A binder to this site on the antibiotic biosynthesis monooxygenase from an unclassified Herbaspirillum faced a mixed surface. Hydrophobic side chains from helices and neighboring strands lay among polar and charged ones, and covering the first kind risked stripping water from the second.

The target sequence: MSSSSASSTSAVVFRVDKFVVPAASLDAFITRLRYVHAILVDLPGSVQRHILSQIGGDGEFNVVTFLEWADIDAMTAAVTHVQKRFAEDGFDPKKMVADLGIRADQGFYQKA

The starting nanobody (VHH): EVQLVESGGGLVQAGGSLRLSCVASGIITNKNFLAWYRQPPGNERDWVATIIGGHTLYADSVKGRFTVSRDNAKNTLYLQMNSLEPEDTATYYCWDVNRNIWGQGTLVTVSS

Modelled complex:
Amino acid sequence: MSSSSASSTSAVVFRVDKFVVPAASLDAFITRLRYVHAILVDLPGSVQRHILSQIGGDGEFNVVTFLEWADIDAMTAAVTHVQKRFAEDGFDPKKMVADLGIRADQGFYQKA
Amino acid sequence: EVQLVESGGGLVQAGGSLRLSCVASGIITNKNFLAWYRQPPGNERDWVATIIGGHTLYADSVKGRFTVSRDNAKNTLYLQMNSLEPEDTATYYCWDVNRNIWGQGTLVTVSS
């Protein structure tokens, strides 16, 4: 059982979103994901970014996004930054997901 | 659909304590990415504290004075604020990061 580390937030964290994307919605959705990832590339603490398409297996998710952040502070700041940018652009990601018929599973992870 | 309502703000003397509450209309679990932010008068919102899983993180300016916690049975996020300083004066907001839902805020005024 880990206790809070004194001032240590150096452990990398991951955001892994998984999607069931209807075939008719794939191009629109991937295009939007690429735009968002372009915003993320310049943010402090962004370590890795991948947009993944399923090529096999029995899993239900055909699109996965994988983001690695240097620490939880970096990830929290990035979420705040992106949300502010979406508000300025008038973009509602929940509406897009609903309109395109996408089911999403959002998760946050650390190394085991 | 989930709503967050902050309470517990008010006027307090420097050196005093306050406990803020953020009640969610929906279920909160350890998997929710929850944060406190504050907006000093005339300034942008600043990050204060985060709780996700078993991890808590604090801005340097509040470490050792503020404690974030959660009571999942009550769907409530707390911020215990001790040793308050005039620079802690702000409207405090809770944020469900993964659902992108903000509360309306509760004003904290710290007088010297």
């Amino acid at each position: 059982m880990s206790s809070s580390s004194a001032s240590s937030t150096s452990a990398v964290v991951f955001r892994v979103d998984k999607f069931v994307v209807p075939a008719a919605s794939l191009d629109a959705f991937i295009t939007r994901l690429r735009y968002v990832h372009a915003i993320l590339v310049d943010l402090p603490g962004s370590v890795q970014r991948h947009i993944l398409s399923q090529i096999g297996g029995d899993g239900e998710f055909n699109v996965v996004t994988f983001l690695e952040w240097a620490d939880i502070d970096a990830m929290t700041a990035a979420v705040t930054h992106v949300q502010k940018r979406f508000a300025e652009d008038g973009f509602d990601p929940k509406k897009m997901v609903a309109d395109l018929g996408i089911r999403a599973d959002q998760g946050f992870y650390q190394k085991a | 659909e989930v709503q967050l309502v902050e309470s517990g703000g008010g006027l307090v003397q420097a050196g005093g304590s306050l406990r803020l509450s953020c009640v969610a209309s929906g279920i909160i679990t350890n998997k929710n990415f929850l944060a406190w932010y504050r907006q000093p008068p005339g300034n942008e919102r600043d990050w204060v504290a985060t709780i996700i899983g078993g991890h808590t993180l604090y801005a340097d300016s509040v470490k050792g004075r503020f404690t974030v916690s959660r009571d999942n049975a009550k769907n409530t996020l707390y911020l215990q604020m001790n040793s308050l300083e005039p620079e802690d004066t702000a409207t405090y907001y809770c944020w469900d990061v993964n659902r992108n839902i903000w509360g309306q805020g509760t004003l904290v005024t710290v007088s010297s």

Every structure and outcome here came from prediction and scoring, and none was confirmed by experiment. Residues were numbered sequentially along each chain, without an antibody scheme. Each mutant was compared with the parent sequence, meaning the best design up to that point.

## Mutant 1: N98D

N98D, in CDR3, was disfavored by the calculation. The asparagine had rested against target F108, whereas the aspartate mutant could not be placed with confidence. The two side chains are nearly the same shape, so a negative charge beside an aromatic ring was a plausible cause.

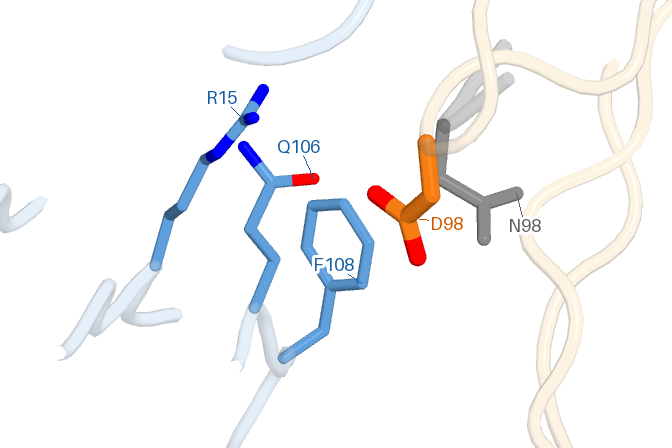
N98D near target R15, Q106 and F108, with the old side chain in gray, the new one in orange and target residues in blue. Dashes in these pictures mark polar contacts in a single prediction; the text follows the consensus of the predictions, so the two can differ.

## Mutant 2: R99Y

With R99Y, the next position in CDR3, the modelled interface held about level, and the change was not kept. The backbone of R99 had hydrogen-bonded to target K94, which the tyrosine only grazed. Apparently neither that bond nor the positive charge was decisive.

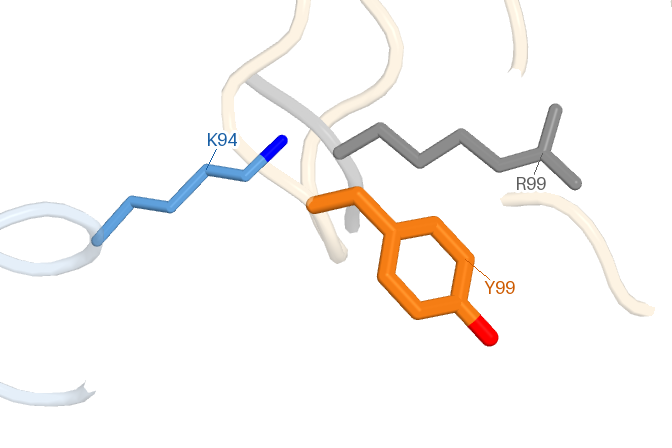
R99Y beside target K94.

## Mutant 3: L57F

L57F, in CDR2, was inferior by the score. Leucine had packed against target I72, and phenylalanine left the binding arrangement uncertain. Both are hydrophobic, which suggested that the larger, flat ring was a poorer fit.

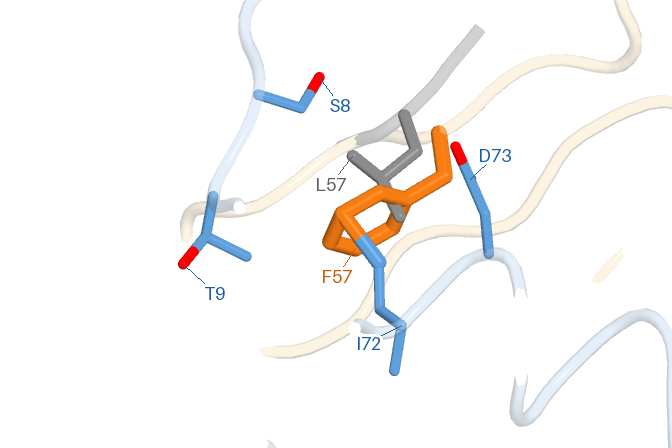
L57F with target S8, T9, I72 and D73.

## Mutant 4: L57E

L57E made the nanobody far less likely to bind, by the model. A nonpolar contact with target I72 gave way to a complex with no dependable geometry. Glutamate probably made a poor partner for isoleucine, and nearby target D73 may have repelled it.

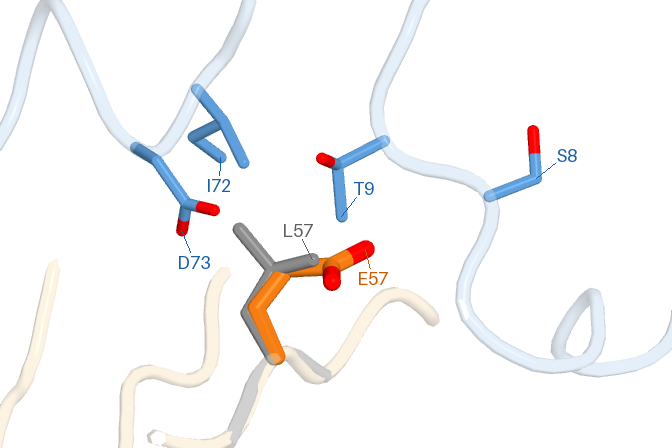
L57E laid onto the parent's pose, with target S8, T9, I72 and D73.

## Mutant 5: N98F

After N98F, the modelled interface deteriorated. A ring might in principle have extended the asparagine's contact with target F108, but the prediction did not settle on a reliable complex. The loop may have had trouble accommodating the bulk.

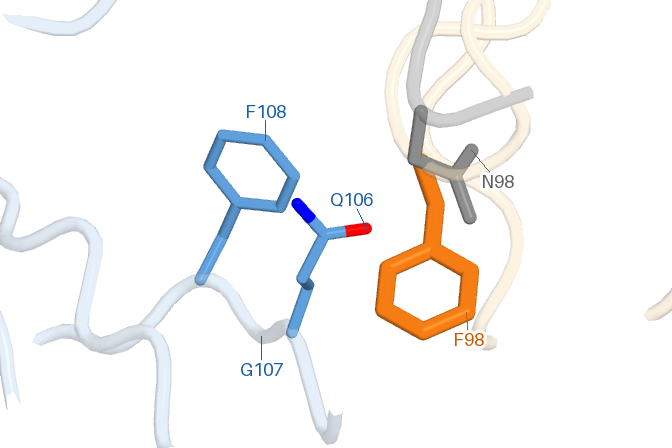
N98F near target Q106, G107 and F108.

## Mutant 6: F33Y

F33Y, in CDR1, was favored by the calculation and entered the parent sequence. Phenylalanine had touched target M75, T76 and F108, while tyrosine kept F108 and traded the others for V79. Elsewhere, binder E44 lost its salt bridge to target K84, binder H55 its hydrogen bond to target Q110, and binder V97 its packing on V79. The added hydroxyl may have reseated the ring, but the contacts alone did not explain the gain.

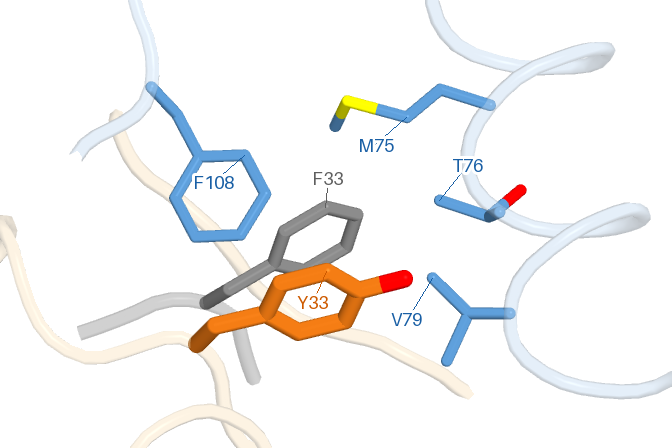
F33Y among target M75, T76, V79 and F108.

## Mutant 7: L57N

L57N was far inferior to the new parent by the score. Here leucine lay against target I72, D73 and T76, and asparagine yielded no trustworthy placement. Since asparagine is neutral and similar in size, the result pointed to a need for nonpolar surface at this position.

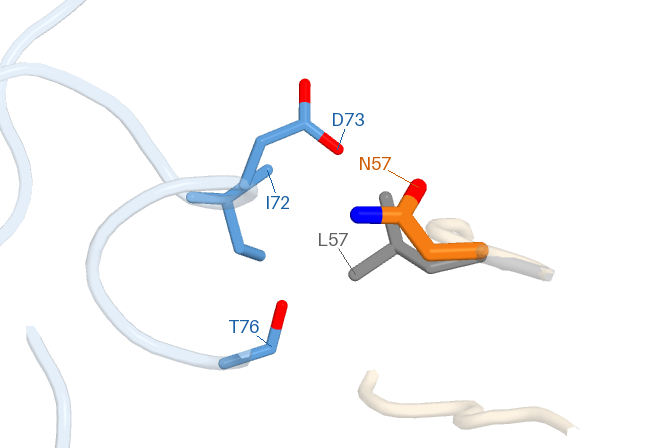
L57N superimposed on the parent's pose, with target I72, D73 and T76.

## Mutant 8: V97F

V97F, in CDR3, improved the modelled interface and was carried forward. Valine had scarcely reached target V79, but phenylalanine packed against R15, V79 and F108. Binder W47 and T50 also gained contact with target T76, although binder I52 lost target I72. The longer side chain seemed to fill a space between the target's helix and strands.

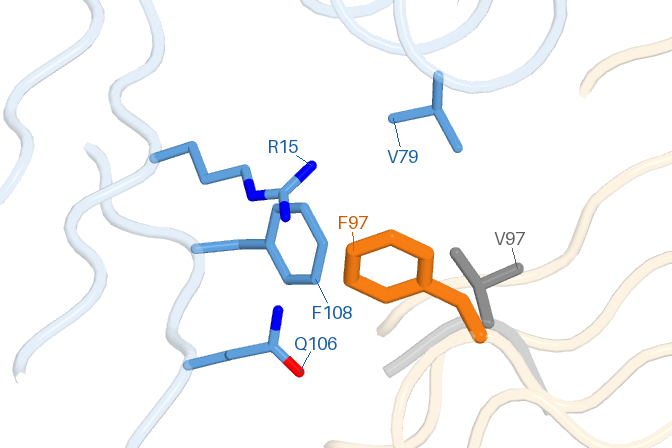
V97F with target R15, V79, Q106 and F108.

## Mutant 9: F97M

F97M was about equal by the score, so phenylalanine stayed. Methionine met the same target residues, R15, V79 and F108. That a flexible, nonaromatic chain could stand in suggested that reach and hydrophobicity mattered more than the ring itself.

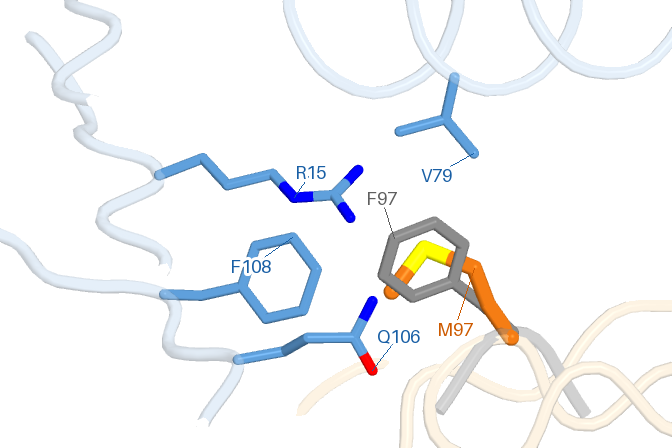
F97M among target R15, V79, Q106 and F108.

## Mutant 10: W95F

W95F, at the start of CDR3, was strongly disfavored by the calculation. Tryptophan had pressed against target V79 and Q83, and the smaller ring only brushed them. Binder Y33 exchanged target V79 for M75 and a hydrogen bond to T76, while binder T50 lost target T76 and binder F97 lost target R15. Binder E44 gained packing on target K84. The broad indole probably both covered the helix and held its neighbors in position.

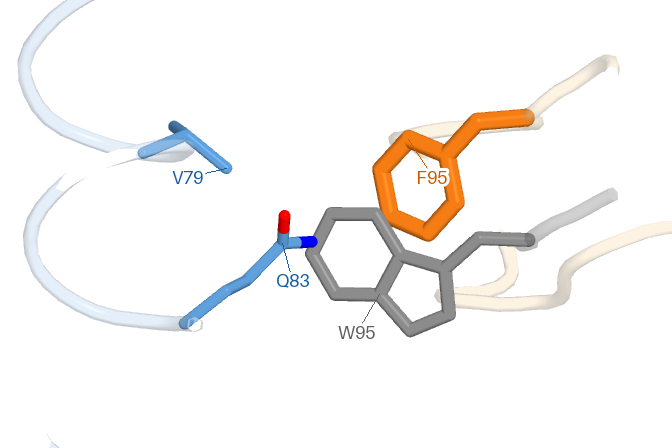
W95F beside target V79 and Q83.

## Mutant 11: F97R

With F97R, binding became much less likely, by the model. Phenylalanine had nestled among target R15, V79 and F108, but the arginine mutant had no credible docking. Arginine had ample length, so the likely trouble was a positive charge in a largely nonpolar space beside another arginine.

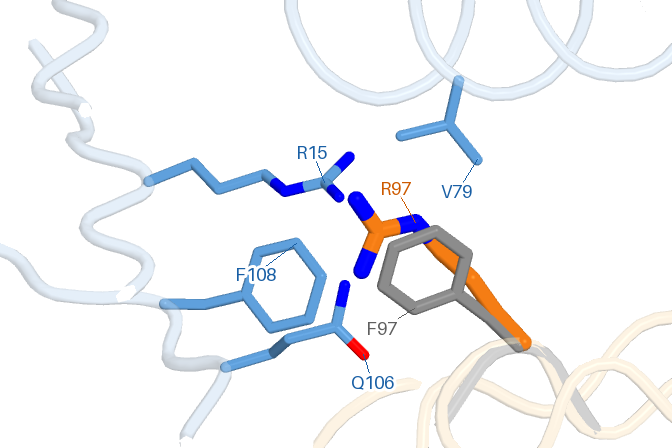
F97R overlaid on the parent's pose, with target R15, V79, Q106 and F108.

## Mutant 12: W95Y

W95Y caused the modelled interface to deteriorate sharply. Tyrosine still packed against target Q83 and even hydrogen-bonded to it, but lost the tryptophan's contact with V79. Binder Y33, T50 and F97 changed contacts just as they had with W95F. A new hydrogen bond apparently could not replace the coverage of the larger ring system.

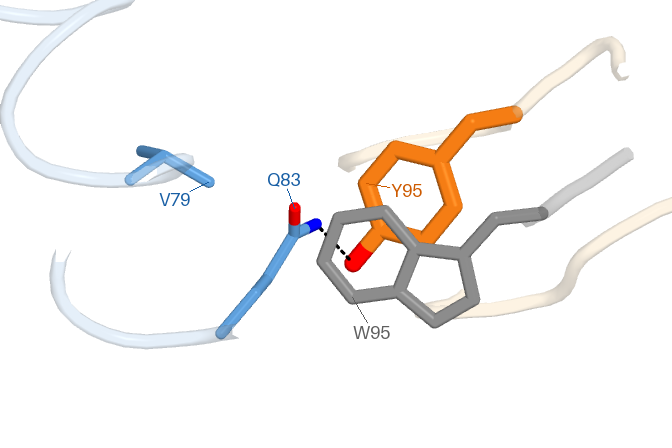
W95Y next to target V79 and Q83.

## Mutant 13: Y33L

Y33L proved greatly inferior by the score. Yet leucine touched target V79 and F108 as tyrosine had, and binder I52 and N100 gained packing on target I72 and K94, respectively. The contacts did not account for the drop, though a flat aromatic face may have fitted better than a branched chain.

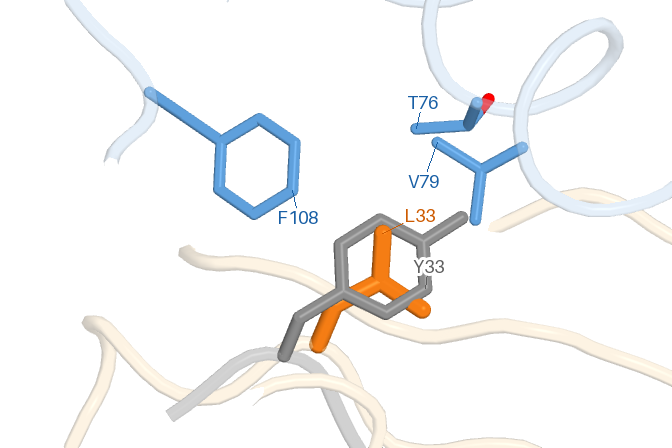
Y33L with target T76, V79 and F108.

## Mutant 14: N98V

N98V left the nanobody less likely to bind, by the model. In this parent the asparagine only skimmed target Q106, and valine packed against it, so closer contact did not help. With aspartate and phenylalanine also disfavored, asparagine may have been supporting the shape of the loop.

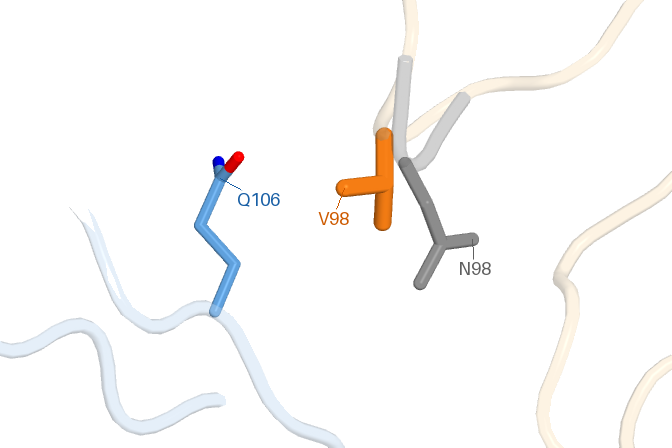
N98V beside target Q106.

## Mutant 15: L57I

L57I was superior by the score and joined the parent sequence. Leucine had contacted target I72 and D73, whereas isoleucine contacted I72 and T76. The gain came even though binder Y37 lost its packing on target T80 and binder N100 its hydrogen bond to target D92. Branching closer to the backbone probably suited the helix surface while preserving nonpolar character.

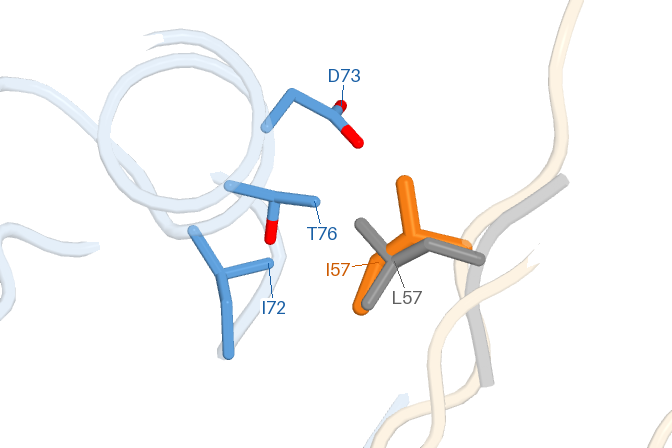
L57I among target I72, D73 and T76.

## Mutant 16: Y33N

Y33N was heavily disfavored by the calculation. Tyrosine had spanned target V79 and F108, and with asparagine the nanobody's position became uncertain. A short, polar side chain was presumably unable to cover that patch. Together with Y33L, this argued for an aromatic ring here.

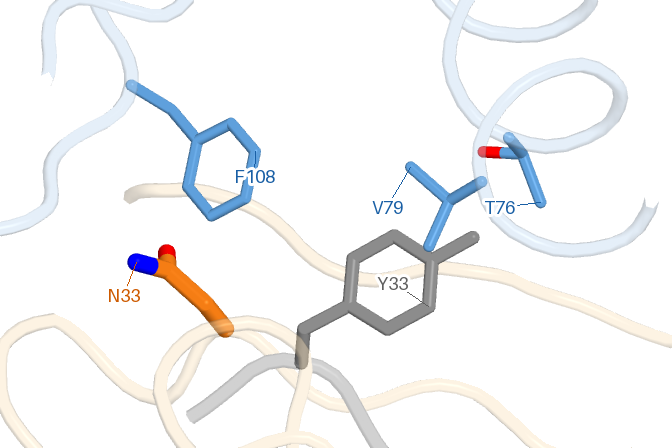
Y33N near target T76, V79 and F108.

## Mutant 17: N100W

With N100W, in CDR3, the modelled interface improved, and the change was kept. Asparagine had made only glancing contact with target D92 and P93, while tryptophan lay against Q83, F86, P93 and K94. Binder Y37 regained packing on target T80 and formed hydrogen bonds to T80 and Q83, and binder E44 no longer sat close to the like charge of target E88. The indole likely helped by covering an underused patch, though these other shifts may have contributed.

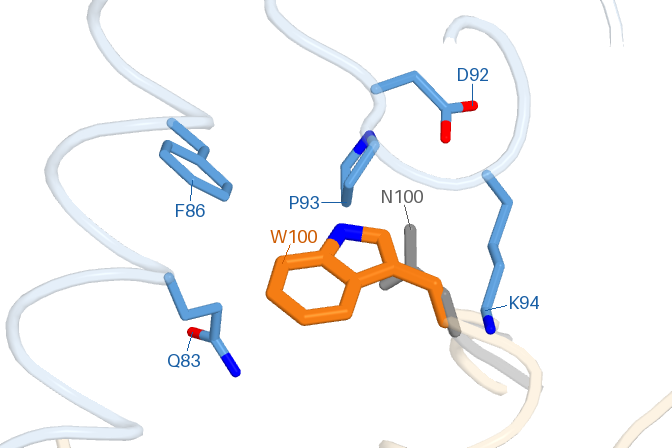
N100W with target Q83, F86, D92, P93 and K94.

## The resulting design

The best design carried F33Y, L57I, V97F and N100W. It was far superior to the start by the score, and its interface was predicted with confidence.

The final sequence: EVQLVESGGGLVQAGGSLRLSCVASGIITNKNYLAWYRQPPGNERDWVATIIGGHTIYADSVKGRFTVSRDNAKNTLYLQMNSLEPEDTATYYCWDFNRWIWGQGTLVTVSS

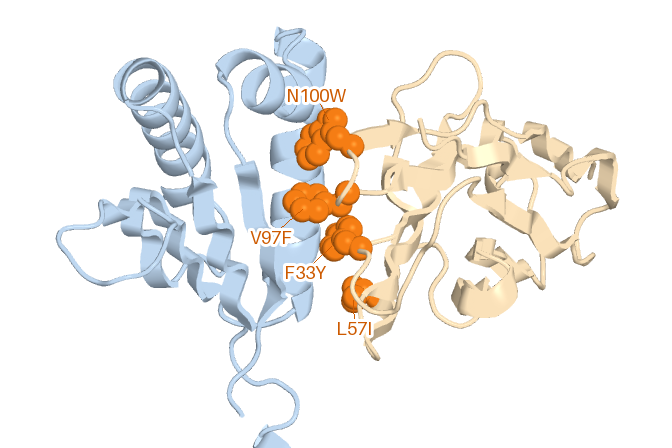
The whole final complex, with the target in pale blue, the binder in pale orange and the side chains that differ from the start as orange spheres.

The predictions favored broad, well-fitted coverage of target V79 and F108. On the binder, that meant an aromatic ring at 33, preferably tyrosine, tryptophan at 95, and a long nonpolar residue at 97, either phenylalanine or methionine. On the flanks, they favored isoleucine at 57 against target I72 and tryptophan at 100 against target Q83, F86, P93 and K94. Asparagine was the best residue tried at 98, while 99 accepted arginine or tyrosine.

Polar contacts from binder Y37 to target T80 and Q83, binder E44 to target K84 and binder H55 to target Q110 surrounded this core, although those positions were never varied. The choices to avoid, by the model, were a polar, acidic or bulky aromatic residue at 57, a positive charge at 97, a smaller ring at 95 and loss of the ring at 33.